Q: What chemical problem does this site pose for a binder?

A: The target is an F5/8 type C domain-containing protein from octopus. The site mixes acidic loops with exposed aromatic and small polar side chains, and an 85-residue minibinder has to make up for the water it displaces from them. All structures and outcomes here come from computation, with no experiment to confirm them.

Q: The target sequence is MLDLALSENGTKIGLATSSDEEYPPENIIDGKTETFWTMTGLFPQEFVLSFPSLMEINEIAILCCNVADLRIESSMKSSLDNDDWNFLAESTLPMLESELTEEKFLVNAKVQYLRFLILSGHDSFASVHKVTINGTSVR

The starting binder, our first parent, is GLTLEEVREVLEEAEREGGKISLLVEINGEPIPERFESAEEAMEKVKEIVENHPEVKAYFVFLNPEGEYLKYKDGVFYLMKEELR

Predicted starting complex, target first:
């Protein structure tokens, strides 16, 4: 089974709204749970995954800390500079003491980009440690 | 960079302003989030990491939702703020 979120498979971070060089957004797609992106600004925050080609996806998993209101959107467009995002999923994630939260979303979509909107957090910070995406290349 | 006394002063100021203090550190391959009820508790954790986990080269202590945080890197603390626009 191929994880479409991995940078080794051609996926890149297309955008992240805040960053520190010690915990950059590329940590989300390195396949490691011990690395993470930490948000360094005010909510809302977001990051975007850019796939190397159009993908058909059926499951998204996110491993994170202190994320509360999360919204996931997609685009089939060839570039990020458009306003045409399609709703995929949303959830309000629980606050867990001293451990990470994993949430899974069953979806059915063709995507070139995935947008993860972190609308609020449980604390003064939130972090995303890993995203896992199941699916196949359309072509 | 800030001394530990200056770090204590930053944490105490955040507490006086009613801010939440928390940290996220990776120790032995495990990310450990922790929340503190006071500047004193936060300072005790900072000292514990300095004393017991010299292998930790970087971590953050978050002070409030305004994007302010302490960054520890290679033995030095920095007070970080998001740029005003």
């Amino acid at each position: 089974m191929l994880d479409l979120a991995l940078s080794e498979n051609g996926t890149k971070i297309g955008l992240a709204t805040s960053s520190d060089e010690e915990y950059p957004p590329e940590n989300i797609i390195d396949g490691k749970t011990e690395t993470f992106w930490t948000m360094t600004g005010l909510f809302p925050q977001e990051f975007v995954l850019s796939f190397p080609s159009l993908m058909e996806i059926n499951e998204i998993a996110i491993l994170c800390c202190n994320v509360a209101d999360l919204r996931i959107e997609s685009s089939m467009k060839s570039s990020l500079d458009n306003d045409d995002w399609n709703f995929l999923a949303e959830s309000t994630l629980p606050m867990l003491e001293s451990e990470l939260t994993e949430e899974k979303f069953l979806v059915n979509a063709k995507v070139q980009y995935l947008r993860f909107l972190i609308l609020s957090g449980h604390d003064s910070f939130a972090s995303v440690h890993k995203v896992t995406i199941n699916g196949t290349s359309v072509r | 960079g800030l001394t530990l006394e200056e770090v204590r002063e930053v944490l105490e100021e955040a507490e006086r302003e009613g801010g939440k203090i928390s940290l996220l550190v990776e120790i032995n391959g495990e990310p450990i989030p922790e929340r503190f009820e006071s500047a004193e508790e936060a300072m005790e954790k900072v000292k514990e990491i300095v004393e017991n986990h010299p292998e930790v080269k970087a971590y953050f202590v978050f002070l409030n939702p305004e994007g302010e945080y302490l960054k520890y890197k290679d033995g030095v603390f920095y007070l970080m703020k998001e740029e005003l626009r």

Each trial changes the parent, meaning the best design so far. Binder K71, on strand 4, lies against target D20 and E22 and forms a salt bridge with D20. How does K71E alter recognition?

A: Predicted recognition worsens sharply, and the binder has no reliable placement. A carboxylate facing acidic side chains probably turns attraction into repulsion.

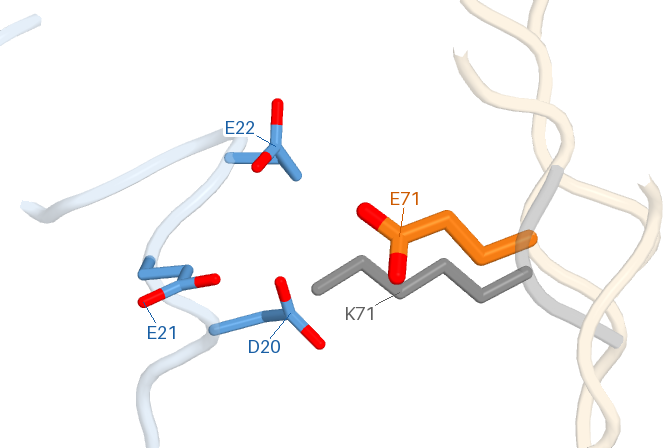
K71E laid onto the parent's pose near target D20, E21 and E22, with the old side chain gray, the new one orange and target residues blue. In every panel, a dashed line is a polar contact in that particular model; only those that persist from model to model count as bonds in the text.

Q: L63D+K71D replaces that lysine and a loop leucine that grazes target S124. Should I worry about binding?

A: Yes, it is predicted to be far worse, again without a dependable pose. Acid at binder position 71 is the likely cause, given K71E, though L63D may contribute.

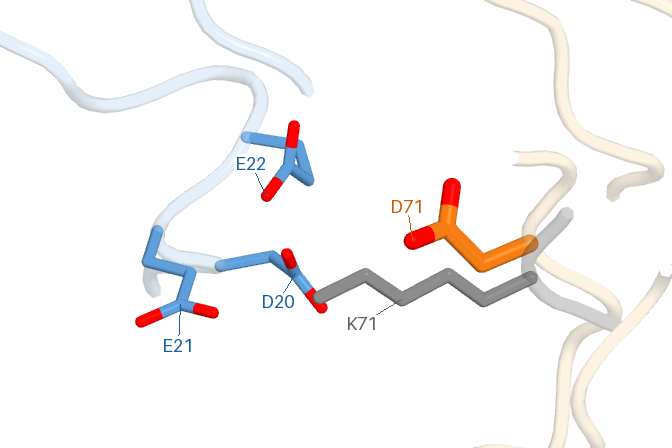
K71D laid onto the parent's pose beside target D20, E21 and E22.

Q: Binder A58, on strand 3, has no steady contact. What does A58H do?

A: Predicted binding holds steady. The histidine hydrogen bonds to target E22 and rests against it and Y23. Binder F62 gains target S124 while binder P33 loses target S98, so gains and losses may cancel.

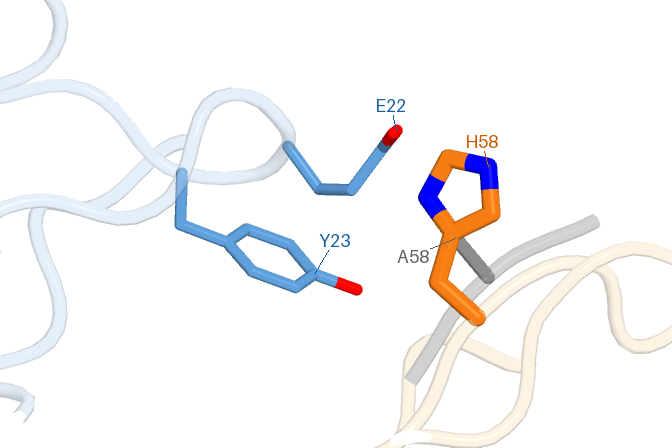
A58H beside target E22 and Y23.

Q: Binder Y59, on the same strand, only brushes target Y23. Does Y59R improve complementarity?

A: No, computed binding is about the same. The arginine lies against target Y23 and T38, and binder E82 gains hydrogen bonds to target S18 and the T40 backbone. Why these bring no benefit is unclear.

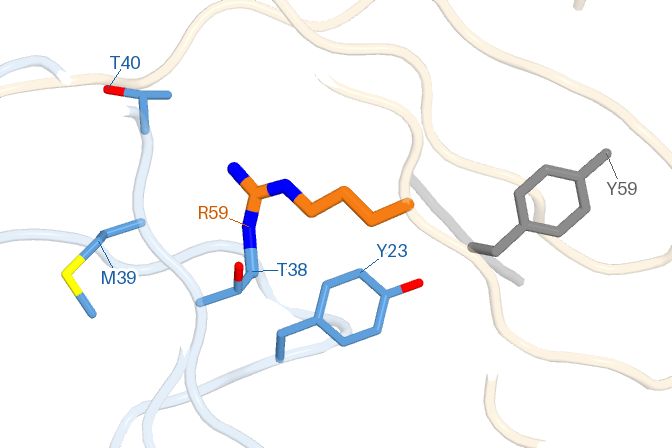
Y59R near target Y23, T38, M39 and T40.

Q: Binder F62, on strand 3, skims target S124, and K73, on strand 4, forms a salt bridge with target E22. Would F62W+K73R strengthen the grip?

A: No, the modelled grip stays roughly where it was. W62 makes a backbone hydrogen bond to target S124, and R73 keeps the salt bridge, suggesting that either positive side chain can serve there.

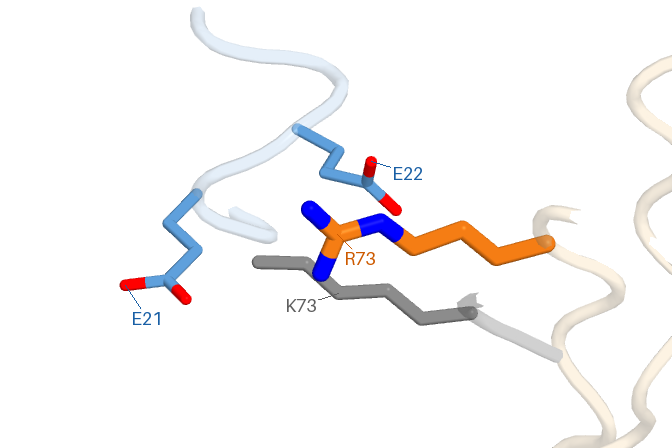
K73R beside target E21 and E22.

Q: N64M+Y69R+K71T replaces a loop asparagine with no steady contact, the lysine at target D20, and a strand 4 tyrosine that hydrogen bonds to D20 and touches target T40. Which binds more strongly, variant or parent?

A: The parent is predicted to, and the variant finds no convincing pose. Losing the lysine's charge is a plausible reason, but the changes cannot be separated.

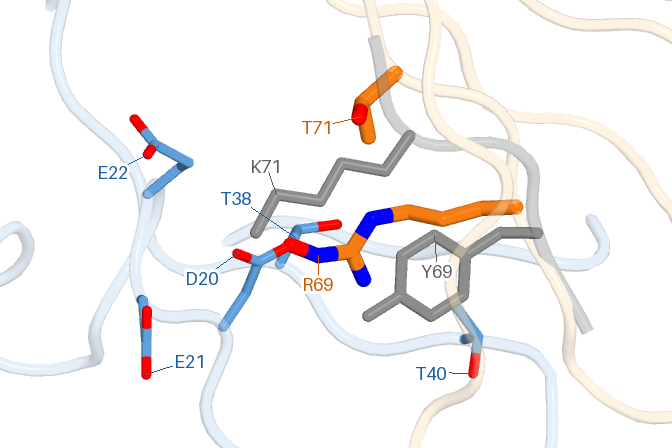
Y69R and K71T near target D20, E22, T38 and T40.

Q: Binder P31, on strand 2, sits against target E34 and H129. How does P31N alter recognition?

A: Predicted recognition is essentially unchanged. The asparagine meets target F36 instead, while binder P33 trades target S98 for F125. This edge seems able to rearrange at little cost.

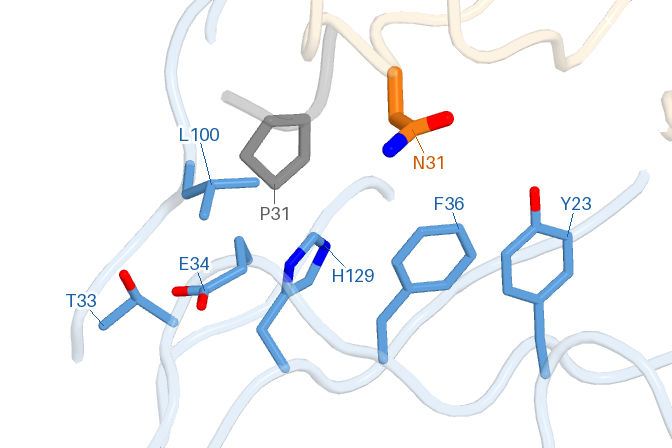
P31N near target E34, F36 and H129.

Q: Binder G67, in a loop, hardly reaches target T40. Is G67N cause for concern?

A: No, it is expected to leave binding alone. The asparagine touches target L42 and binder E82 settles against target T40. A polar amide probably gains little from meeting a leucine.

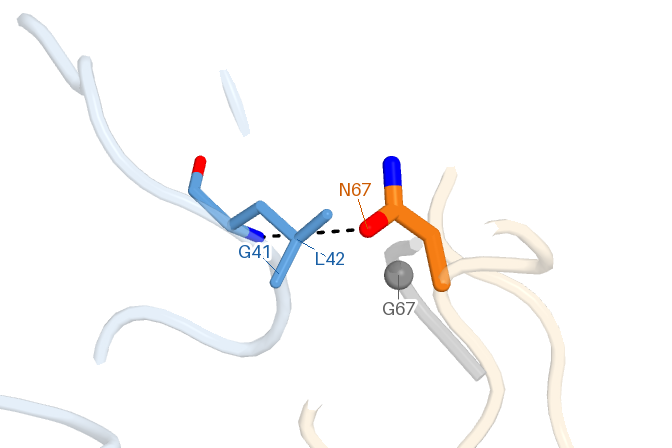
G67N near target G41 and L42, with the old binder laid onto the new pose.

Q: Binder L24, on strand 1, rests on target F36 and F125, and P33, on strand 2, on target C65 and S98. What does L24R+P33Y+K71R do, with the lysine at D20 changing too?

A: It weakens predicted binding and leaves the pose uncertain. Arginine may suit the aromatic patch poorly, or tyrosine may crowd the proline's space, but no single change can be blamed.

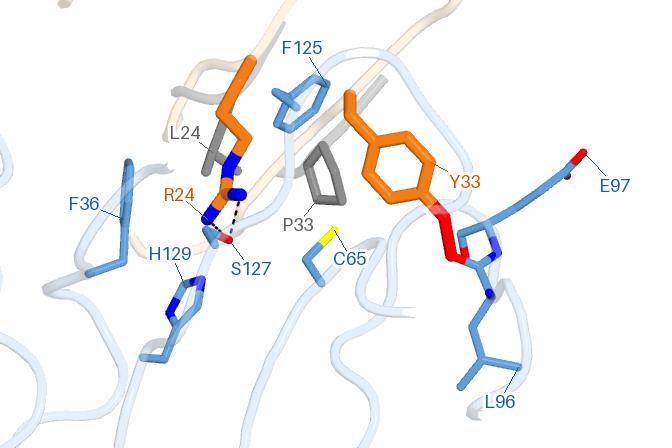
P33Y and L24R near target F36, C65 and F125.

Q: Binder K20, in a loop, grazes target D123 and S124, P31 meets target E34 and H129, and F60, on strand 3, has no steady contact. Does K20R+P31Q+F60L improve complementarity?

A: No, modelled binding is much the same. R20 only brushes target S124, Q31 shifts to target F36, and L60 reaches target D20 and Y23. Binder P33 loses target S98, so this looks like another even exchange.

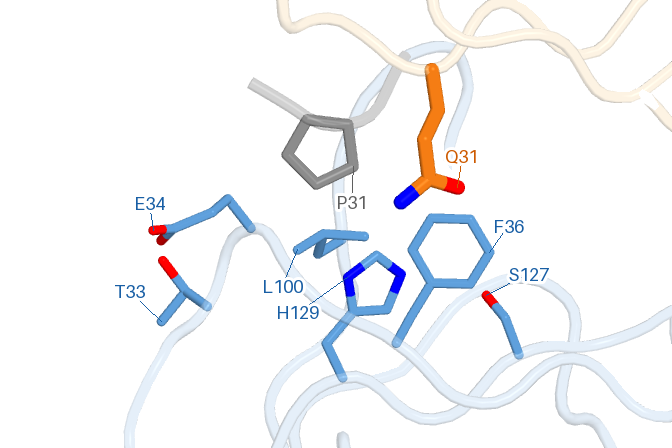
P31Q near target E34, F36 and H129.

Q: Binder E26, on strand 1, just reaches target E34, and A58 has no steady partner. Would E26V+A58S strengthen the grip?

A: Yes, predicted binding strengthens, and this becomes the parent. V26 settles against target E34, and S58 hydrogen bonds to target Y23, including through the backbone. Removing an acid near an acid could help, as could the new hydrogen bonds, but neither change is tried alone.

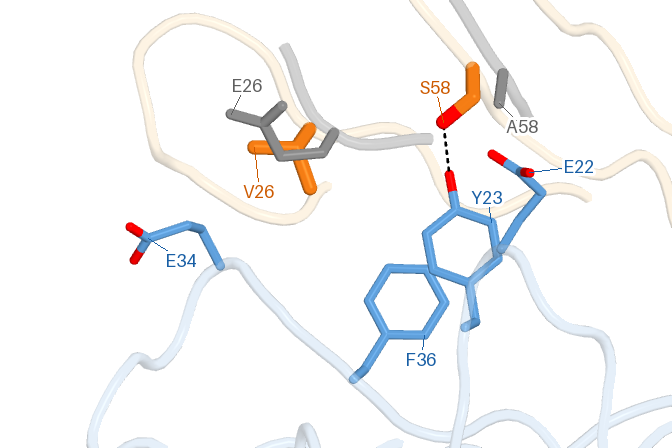
A58S and E26V with target E22, Y23, E34 and F36.

Q: Binder Y69 hydrogen bonds to target D20 and touches T40, while E82, in a loop, lies against target S18 and hydrogen bonds to T40. How does Y69R+E82K rank against the parent?

A: They look equivalent in the predictions. R69 forms a salt bridge with target D20, K82 moves to target L42, and binder E83 takes up a backbone hydrogen bond with target T40. The new interactions plausibly replace the old.

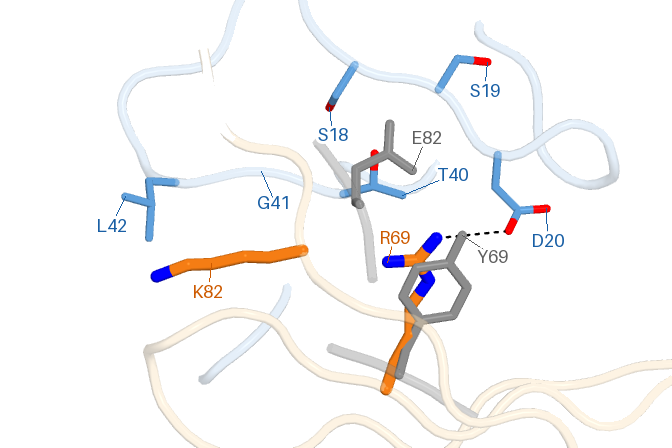
E82K and Y69R near target S18, D20, T40 and L42.

Q: Binder K73 still forms its salt bridge with target E22. How does K73E alter recognition?

A: Predicted recognition worsens. The glutamate stays against target E22, putting like charges together, and binder F60 loses its contact with E22. Since arginine was tolerated here, charge is the likely explanation.

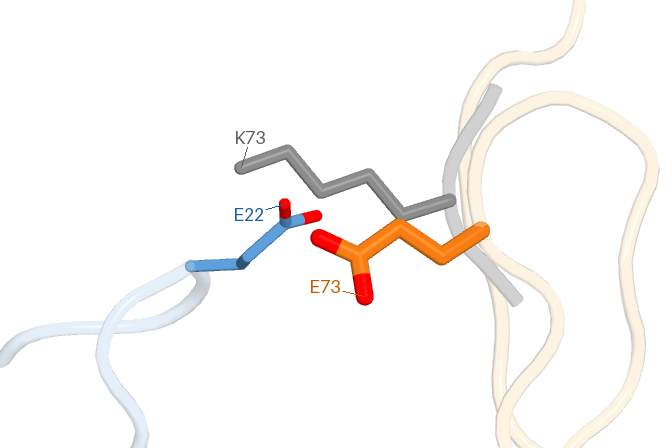
K73E beside target E22.

Q: Binder P65, in a loop, lightly touches target L42 and S124. Should I fear that P65D wrecks binding?

A: No, it is predicted to enhance binding greatly, and it is carried forward. The aspartate only skims target G41, L42, D123 and S124, so its own contacts do not explain the gain. Elsewhere, binder F62 settles on target T40 and S124 and binder E82 hydrogen bonds to target S18, although binder K71 loses a salt bridge to target E22. Replacing the rigid proline may let the loop seat its neighbours better.

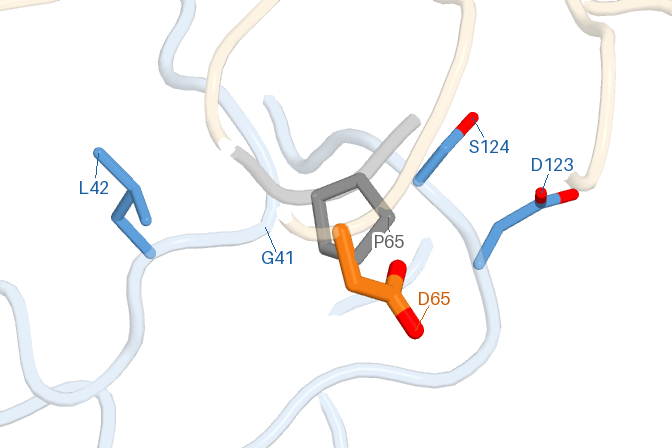
P65D near target G41, L42, D123 and S124.

Q: Binder E34, on strand 2, and M43, on helix 2, have no steady contacts, and Y59 brushes target Y23. What does E34K+M43L+Y59F do?

A: It strengthens predicted binding and becomes the parent. K34 and L43 still have no steady partner, and F59 still only brushes target Y23. However, binder S22 gains a hydrogen bond to target D123, and binder R35 one to the target H122 backbone. The effect may be indirect, through internal packing or a less negative binder, and belongs to the set.

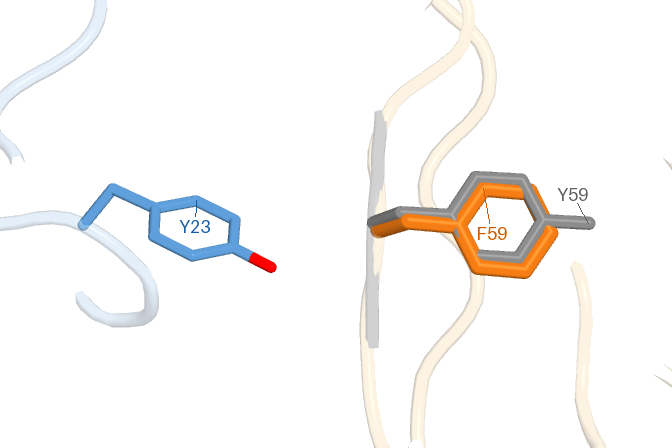
Y59F beside target Y23.

Q: Binder F59 grazes target Y23. At the tail, L84 rests on target T17 and L42, and R85 makes a backbone-to-backbone hydrogen bond with T17. Does F59L+L84I+R85P improve complementarity?

A: No, computed binding worsens. L59 still grazes target Y23, and I84 keeps the leucine's contacts and adds target Q45, but P85 has no steady contact. Proline lacks a backbone NH and restricts the chain, which could explain the lost bond, though its effect is not isolated.

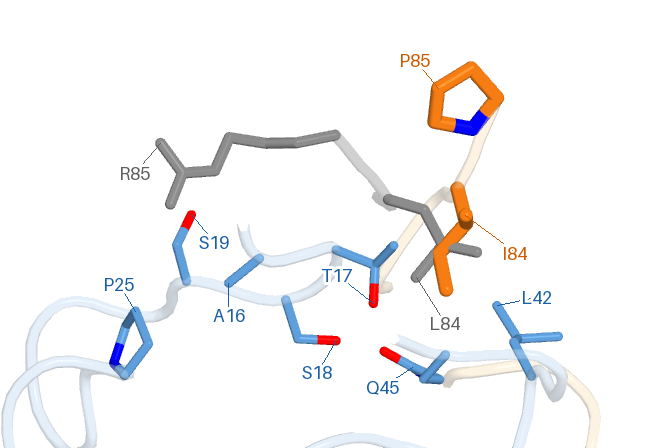
L84I and R85P near target T17, L42 and Q45.

Q: Binder K71 still lies against target D20 and E22, with its salt bridge to D20. Would K71R alone strengthen the grip?

A: No, the predicted grip weakens. Arginine keeps the salt bridge but no longer packs against target D20, and binder F62 loses target T40. Shape apparently matters as well as charge, with the broad guanidinium perhaps nudging the binder out of place.

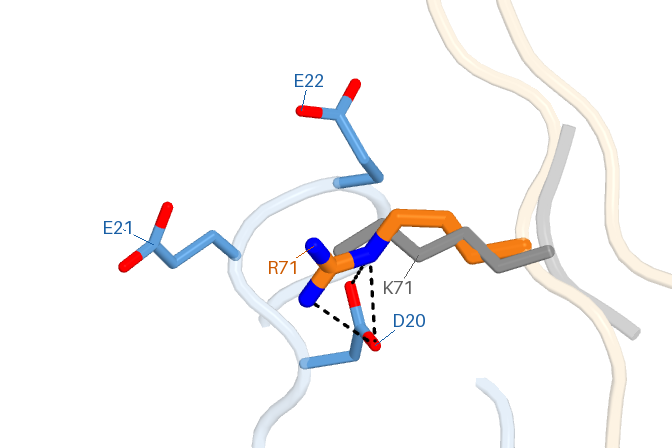
K71R near target D20, E21 and E22.

Q: Binder R35, on strand 2, touches target M95, forms a salt bridge with D123 and hydrogen bonds to the H122 backbone. Binder F60 now covers target D20, E22, Y23 and T38, and loop residue E66 skims target L42. How does R35K+F60L+E66M rank?

A: The parent is predicted to bind far more strongly. K35 keeps target M95 and hydrogen bonds to N66, but loses D123 and H122. L60 keeps only target Y23 and T38, while M66 rests on target L42. Binder S22 also loses its bond to target D123, and binder F62 loses target T38 and T40. Lysine probably cannot reproduce arginine's hydrogen bonding. F60L was tolerated in an earlier combination, but before the ring had steady contacts, so it may share the blame.

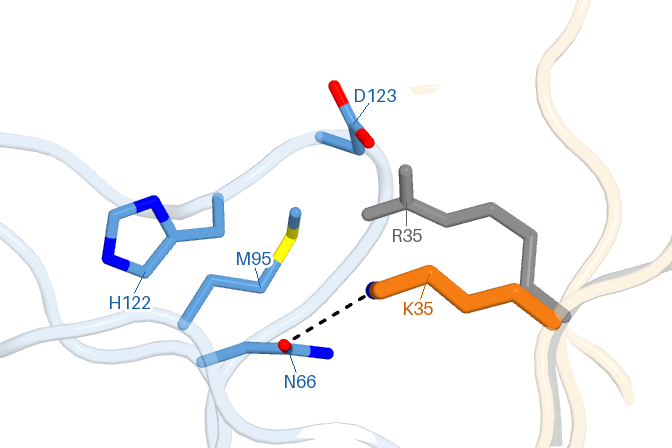
R35K near target N66, M95, H122 and D123.

Q: Which design comes out best overall?

A: The one carrying E26V+A58S, P65D and E34K+M43L+Y59F. It has a confidently modelled interface and far better predicted binding than the start. Its sequence is GLTLEEVREVLEEAEREGGKISLLVVINGEPIPKRFESAEEALEKVKEIVENHPEVKSFFVFLNDEGEYLKYKDGVFYLMKEELR

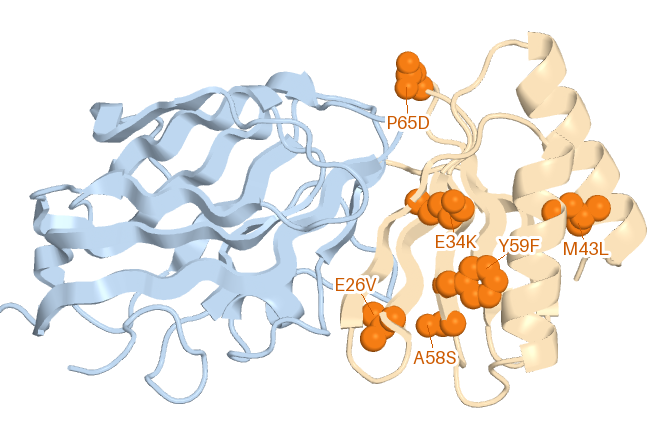
The whole final complex, with the target pale blue, the binder pale orange and side chains that differ from the start as orange spheres.

Q: What does this target want from a binder?

A: The predictions favor positive side chains facing target D20 and E22: lysine specifically at binder position 71, and lysine or arginine at 73. They also appear to favor arginine at 35 for target H122 and D123, although that evidence comes from combined changes.

Nonpolar packing carries much of the remaining modelled interface. Binder L24 and V26 cover target F36, with L24 also on F125, while binder F60 and F62 span target Y23, T38, T40 and F125. Around them, binder S22, S58, Y69, E82 and the R85 backbone supply hydrogen bonds. Aspartate is favored over proline at binder position 65, probably for indirect reasons, whereas 31 and 67 tolerate substitution.

The predictions argue against acids at binder positions 71 and 73, and against assuming that lysine and arginine are interchangeable. Less certainly, they discourage arginine at 24, a bulky ring at 33, a smaller side chain at 60 once it is engaged, and proline at 85.